# Reading the interface of a minibinder against an RNA methyltransferase

The target is an RNA methyltransferase from Actinomycetota, possibly a single domain of it.

Target sequence: MSRNVEPPTSVRSARVSAVRALAKKSERITTGQFIAEGIQSVREALTYEPGSISELYATGAMISQHPILSGAVEIADEVLAAMCDTKSPQGVIAVCHLPNISLSSLNATQGRVAILSNVRDPGNAGTIIRSADAFDFDAVLFVEDSVDPWSPKVVRSATGSHWHLPVTYGVSLSDAISWAHSQKCEVIAADLSGEDLLSTPTRAAWLFGNEAWGLSPAELSQADRTFRIPMNGRAESLNLATAAGIVFFLASQAR

Starting minibinder, 65 residues: MERDSKRIIHGVAAAYYAAIGDKKRARYYMEKADSFPKDDPEFLHILSKFTPEEREELKRKYGKR

Co-folded model of the target and the binder:
Amino acid sequence: MSRNVEPPTSVRSARVSAVRALAKKSERITTGQFIAEGIQSVREALTYEPGSISELYATGAMISQHPILSGAVEIADEVLAAMCDTKSPQGVIAVCHLPNISLSSLNATQGRVAILSNVRDPGNAGTIIRSADAFDFDAVLFVEDSVDPWSPKVVRSATGSHWHLPVTYGVSLSDAISWAHSQKCEVIAADLSGEDLLSTPTRAAWLFGNEAWGLSPAELSQADRTFRIPMNGRAESLNLATAAGIVFFLASQAR
Amino acid sequence: MERDSKRIIHGVAAAYYAAIGDKKRARYYMEKADSFPKDDPEFLHILSKFTPEEREELKRKYGKR
């Protein structure tokens, strides 16, 4: 059913306020909705899950520029900017239904899974999702007190990858590990005291921790083993997203 | 779409080879990646493994906004 929403004409309208509220996790949970900002995310939503889009807004310039937006409700630049979570609005925004993804519905067909525990930076989260997508990972699982991967910032940073592979959140580390074992994946945790990662098993769930403190002893004790990226330079550590990307590359090379 | 995936894959390969000290393969994969945003953490990591002269060459050739 096409919802021809009466175009909001004021930054103060109830519709604008309702869309803006989706920047808050509690509102996303209550409504079962999230926002996709920008042409990259919106194009993927229209391509892969058009039925999940409940509202689509764009500026006249964006509609003229992108034929895929012909069904969008045209609104003024300042009205659209008021809906957005970013300081640099891209002239298009979609309100989408959150997918209903549970661990019981997931299969690690290729044996490539990422588990992110207490990962807090939206930029890192988005980059890691993009890398997992690029290396054909089965899923990315956000566990414990990680950033919500459906927040506007993470969705923007992942640039459409949310529509290419399962991204879950709200599960405990122990449940994610139990699931990984049910999928015949070894759980391998990142740790500076771990073994040099010179080759990878064909089926693994790669566990990464917080940007500042890594994985706690309690978290490490739940993994099957630990690893580190061999380093030949003077750098003491890598940015989390860079480390994950390197690991995903190595995992994709496994036979 | 396919172009963006190739850039990511090759950029990450370049970062890996730079990390283990294989400058030759790092350069090869930088070429296949084509370009990097100049503040990209992968690009900055790669650059850190080269000499100051090499860094300026690589920034000029592969660095973008």

The site spans target helices bearing Arg130, Ala134, Phe135, Thr242, Ile246 and Phe249, along with loop residues such as Asn232 and Leu238. The binder meets it with helices 1 and 3.

All structures and binding changes here are computed, and none has been checked by measurement. Each trial mutates the best design so far, called the parent, and is compared with it.

## Trial 1: I8L, Y16H, H45N

What do I8L, Y16H and H45N do together?

Result: They are predicted to weaken binding. In the parent, binder Ile8 rests on target Ala134, Tyr16 on target Ile246, Phe249 and Leu250, and His45 on target Leu238 and Thr242. The variant cannot be placed reliably, but histidine probably covers that hydrophobic patch less well than tyrosine.

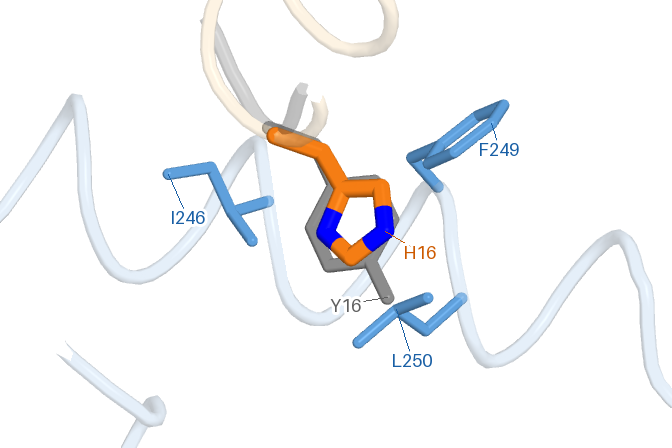
Y16H, overlaid on the parent's pose near target Ile246, Phe249 and Leu250, with the old side chain gray, the new one orange and target residues blue. Throughout, dashed lines are the polar contacts of just the one model drawn; the text goes by what most predictions agree on, which may be fewer bonds.

## Trial 2: A19K, I20K, D34Y

How does the binder fare with A19K, I20K and D34Y?

Result: It ranks lower, with an uncertain pose. Binder Ala19 and Ile20 make backbone hydrogen bonds to target Asn232 in the parent, while binder loop residue Asp34 has no steady contact. Lysines retain those backbone groups, but their long, charged side chains may fit poorly beside the target loop.

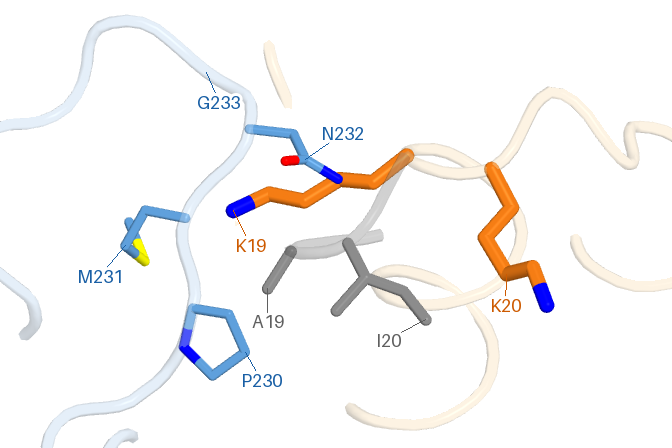
A19K and I20K, overlaid on the parent's pose beside target Pro230 through Gly233.

## Trial 3: A13I, Y16I

Do two isoleucines, A13I and Y16I, help or hurt?

Result: They bring a predicted loss. Binder Ala13 and Tyr16 share target Phe249 in the parent. No dependable pose emerges, though the loss suggests that hydrophobicity alone is not enough here and that shape matters too.

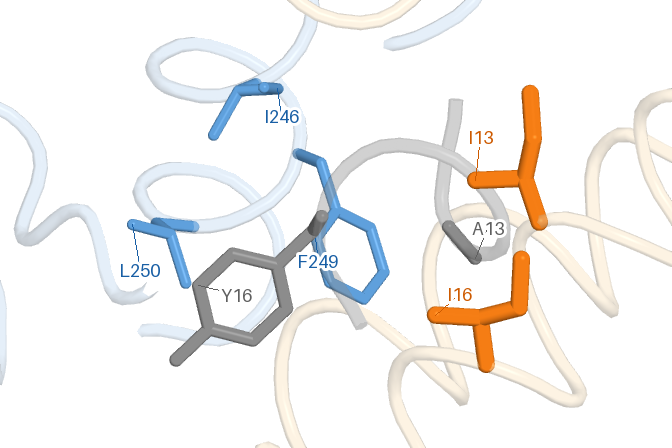
Y16I and A13I, overlaid on the parent's pose near target Ile246, Phe249 and Leu250.

## Trial 4: V12L, A13M, Y16L

What follows from V12L, A13M and Y16L?

Result: The variant comes out behind in the prediction, so the start remains the parent. Binder Val12 lies against target Phe135 and Gly245. Its replacement's contacts are uncertain, but crowding at binder positions 12 and 13, or losing the Tyr16 ring, could explain the drop.

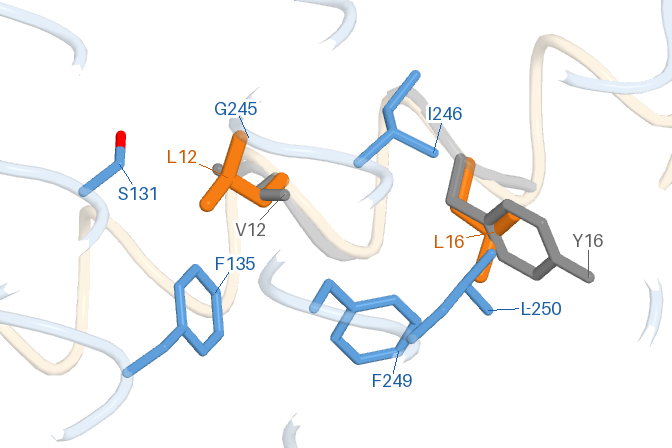
Y16L and V12L, overlaid on the parent's pose near target Phe135, Gly245, Ile246 and Phe249.

## Trial 5: R3E, I9V, H45F

Where do R3E, I9V and H45F leave the design?

Result: It ranks far higher and becomes the parent. On binder helix 3, Phe45 keeps histidine's contacts with target Leu238 and Thr242 and adds Met231. A nonpolar ring plausibly suits these largely hydrophobic neighbors, although no mutation is tested alone. Binder Val9 still meets target Ala134 and Phe135, and position 3 has no steady partner before or after. Elsewhere, binder Met1 and Pro41 gain target His164 and Asn239 respectively, while binder Ile20 loses its hydrogen bond.

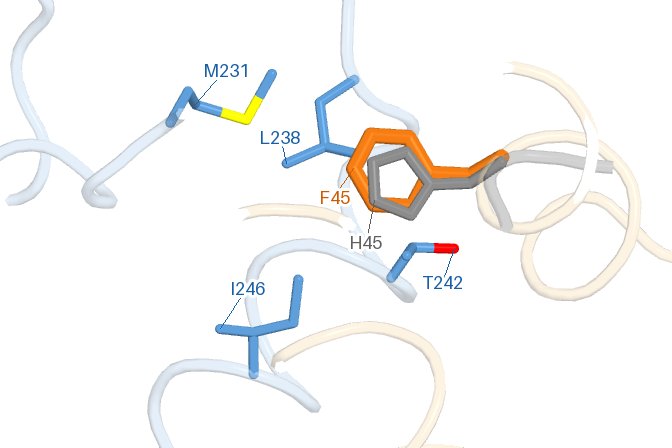
H45F among target Met231, Leu238, Thr242 and Ile246.

## Trial 6: I8F, R65E

What is the effect of I8F with R65E?

Result: The pair is predicted to strengthen binding and is carried forward. Binder Ile8 touches target Arg130 and Ala134 in the parent, and Phe8 also reaches target Thr127 and Ser131. That broader coverage is the likelier cause, since binder position 65 has no steady contact either way. Binder Met1 releases target His164, and binder Val12 loses a contact with target Phe249.

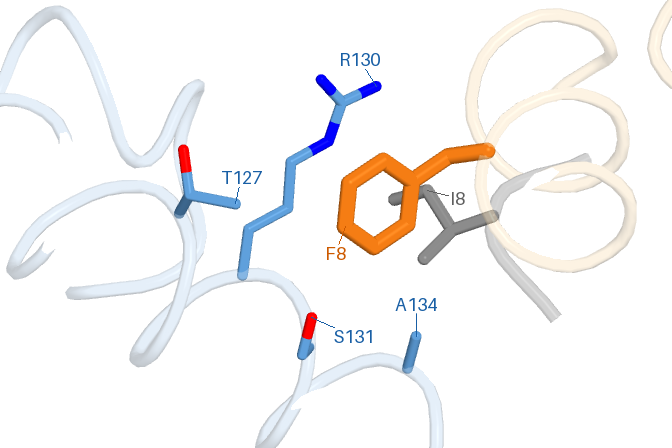
I8F beside target Thr127, Arg130, Ser131 and Ala134.

## Trial 7: Y17I, P41R, S48N

How do Y17I, P41R and S48N change the ranking?

Result: The variant ranks far lower and has no clear pose. In the parent, binder Tyr17 leans on target Phe249, Pro41 meets target Asn239, and Ser48 hydrogen-bonds to target Glu236. Disturbing both contact helices at once may be too much.

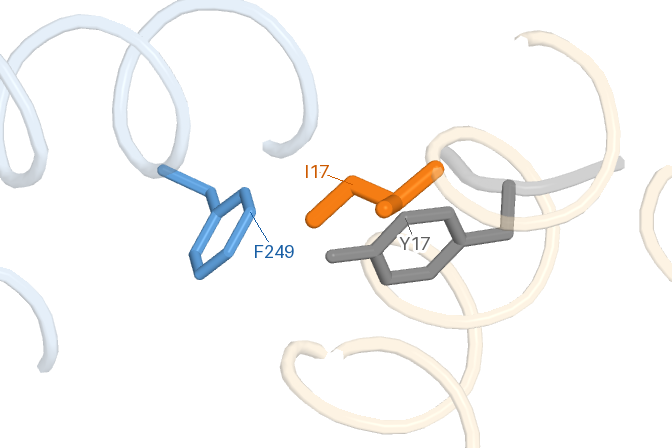
Y17I beside target Phe249.

## Trial 8: F8Y, E42Y

What happens with two tyrosines, F8Y and E42Y?

Result: The predicted loss is large. Binder Tyr8 hydrogen-bonds to target Ser131 and keeps Ala134, but gives up Thr127 and Arg130. Binder Tyr42 touches target Thr242 as glutamate does, while binder Phe45 loses that residue and Pro41 loses target Asn239. A new hydrogen bond apparently cannot repay the lost packing.

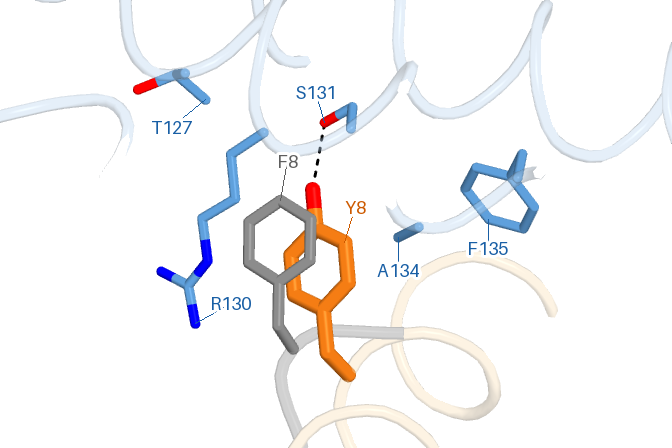
F8Y near target Thr127, Arg130, Ser131 and Ala134.

## Trial 9: E2K, D4Y, A15L

How does helix 1 respond to E2K, D4Y and A15L?

Result: Binding is predicted to weaken sharply, and the placement is unreliable. In the parent, binder Glu2 sits near like-charged target Glu44, Asp4 grazes target Gln40 and Arg130, and Ala15 meets target Ile246. Any relief of charge repulsion may be outweighed by added bulk at binder positions 4 and 15.

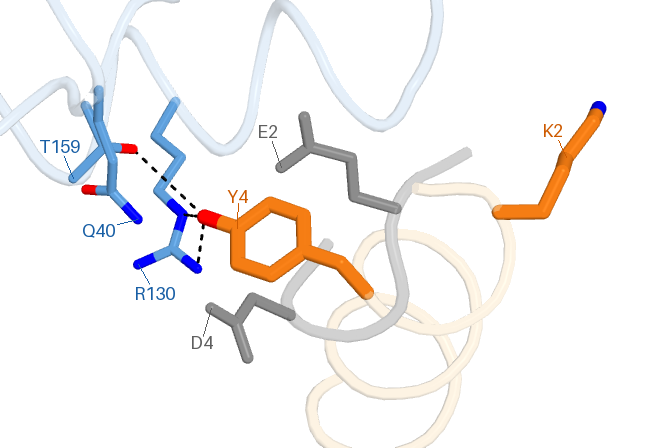
D4Y and E2K near target Gln40, Arg130 and Thr159.

## Trial 10: F8L, S48T

Which way do F8L and S48T move the design?

Result: It is inferior by the score. Binder Thr48 preserves the hydrogen bond to target Glu236. Binder Leu8 keeps target Arg130 and Ser131 but loses Thr127 and Ala134, which is the more likely cost.

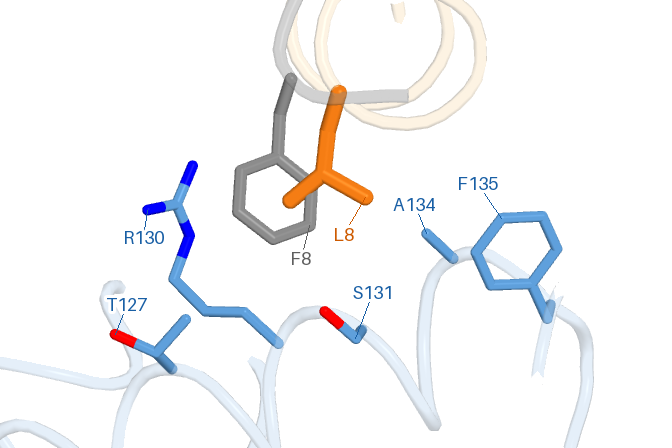
F8L near target Thr127, Arg130, Ser131 and Ala134.

## Trial 11: F45I, K49S

What do F45I and K49S do on helix 3?

Result: The variant comes out far behind in the prediction. The parent's Phe45 spans target Met231, Leu238, Thr242 and Ile246, whereas its Lys49 only brushes the target loop. The new contacts are unresolved, but isoleucine probably cannot match the ring's reach.

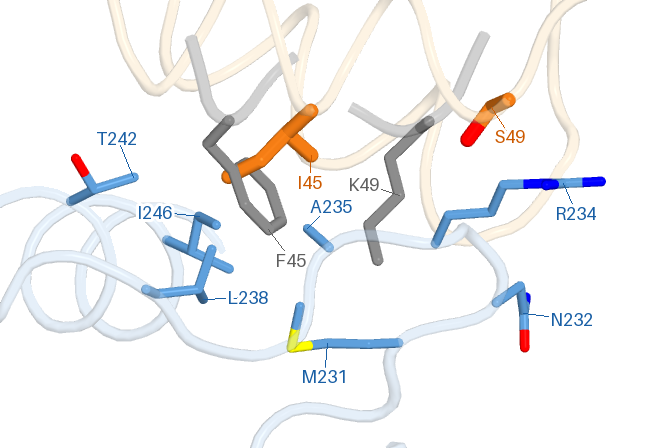
F45I and K49S near target Met231, Arg234, Leu238 and Thr242.

## Trial 12: V12R, A19L

How does a variant with V12R and A19L compare?

Result: It ranks lower. Binder Arg12 retains target Phe135 and Gly245, but brings charge to a nonpolar spot. Binder Leu19 contacts target Ile229 and Pro230 in place of the backbone hydrogen bond to Asn232. Binder Ile20 and Phe45 also lose target Pro230 and Met231 respectively. Either mutation could be responsible.

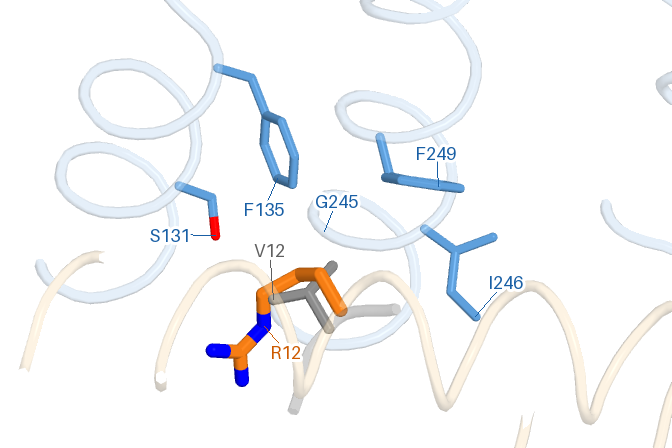
V12R near target Phe135, Gly245 and Phe249.

## Trial 13: Y17R, F45H

What comes of pairing Y17R with F45H?

Result: A large predicted loss follows, without a trustworthy pose. Binder position 17 gives up the ring lying on target Phe249, and position 45 returns to histidine beside target Met231 and Leu238. Both surfaces probably prefer less polar partners.

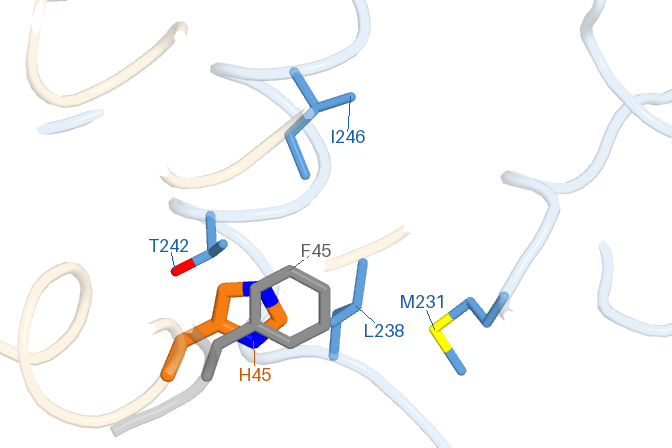
F45H among target Met231, Leu238, Thr242 and Ile246.

## Trial 14: M1Y, P41I, F45R

Do M1Y, P41I and F45R raise or lower the rank?

Result: They lower it greatly, and the binder's position becomes uncertain. The parent's Met1 only skims target Ala134, while its Pro41 meets target Asn239. Replacing binder Phe45 with a charged side chain near target Leu238 and Ile246 is a plausible cause, though not an isolated one.

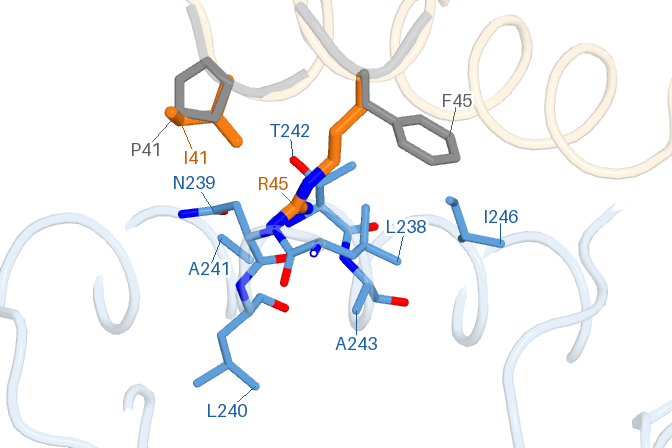
F45R and P41I, overlaid on the parent's pose near target Leu238, Asn239, Thr242 and Ile246.

## Trial 15: F8I, V12S

What happens when F8I accompanies V12S?

Result: The variant comes out ahead in the prediction and becomes the parent. Binder Ile8 keeps target Arg130, Ser131 and Ala134, losing Thr127, and binder Ser12 retains target Phe135 and Gly245. Binder Ser5 and Val9 gain contact with target Ala134. Smaller side chains may let helix 1 settle closer. Since Trial 6 gains with the opposite swap, the preference at position 8 may depend on its neighbors.

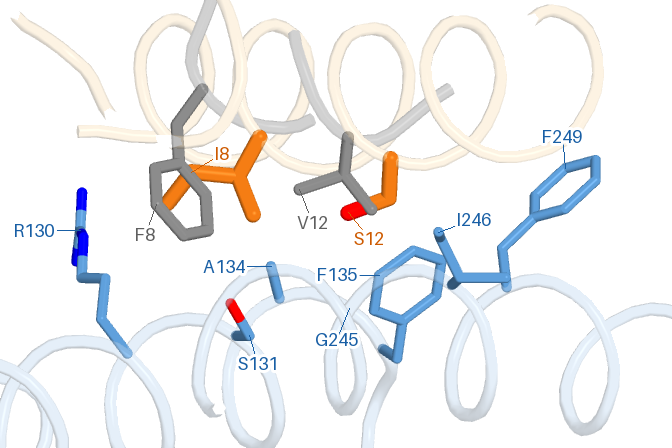
F8I and V12S near target Arg130, Ala134, Phe135 and Gly245.

## Trial 16: M1D, I8M, Y16R

How do M1D, I8M and Y16R fare?

Result: They are predicted to weaken binding greatly, and no convincing pose forms. The parent's Met1 has no steady contact, but its Ile8 and Tyr16 both lie in the interface. Arginine likely suits the hydrophobic patch of target Ile246, Phe249 and Leu250 poorly.

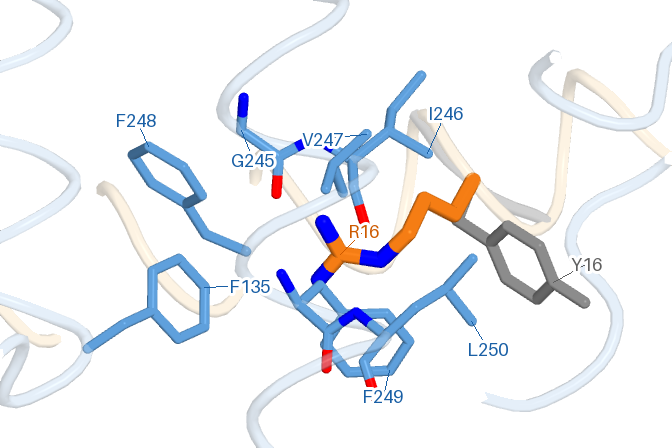
Y16R, overlaid on the parent's pose near target Ile246, Phe249 and Leu250.

## What this target wants

The Trial 15 design is the overall best and ranks far above the start, from which it differs by R3E, I9V, V12S, H45F and R65E. Its interface is predicted with confidence.

Final sequence: MEEDSKRIVHGSAAAYYAAIGDKKRARYYMEKADSFPKDDPEFLFILSKFTPEEREELKRKYGKE

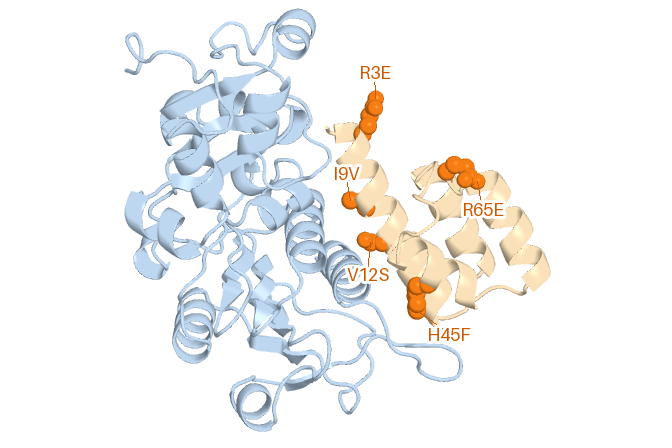
The final complex, with the target pale blue, the binder pale orange and side chains that differ from the start as orange spheres.

Because every trial combines mutations, preferences at single positions are inferences. The predictions favor aromatic anchors: binder Tyr16 over target Ile246, Phe249 and Leu250, Tyr17 on target Phe249, and Phe45 against target Met231, Leu238 and Thr242. Every variant that replaces one of these ranks lower.

Along helix 1, they favor isoleucine or phenylalanine at binder position 8, reaching target Arg130 and Ala134, and compact residues at binder positions 9, 12, 13 and 15. Polar links flank this packing, with binder Asp4 forming a salt bridge to target Arg130 and binder Ala19 a backbone hydrogen bond to target Asn232.

The predictions argue against bulk at binder positions 12, 13, 15 and 19, leucine or tyrosine at 8, and positive charge at 12, 16, 17 or 45, where the target is mostly nonpolar.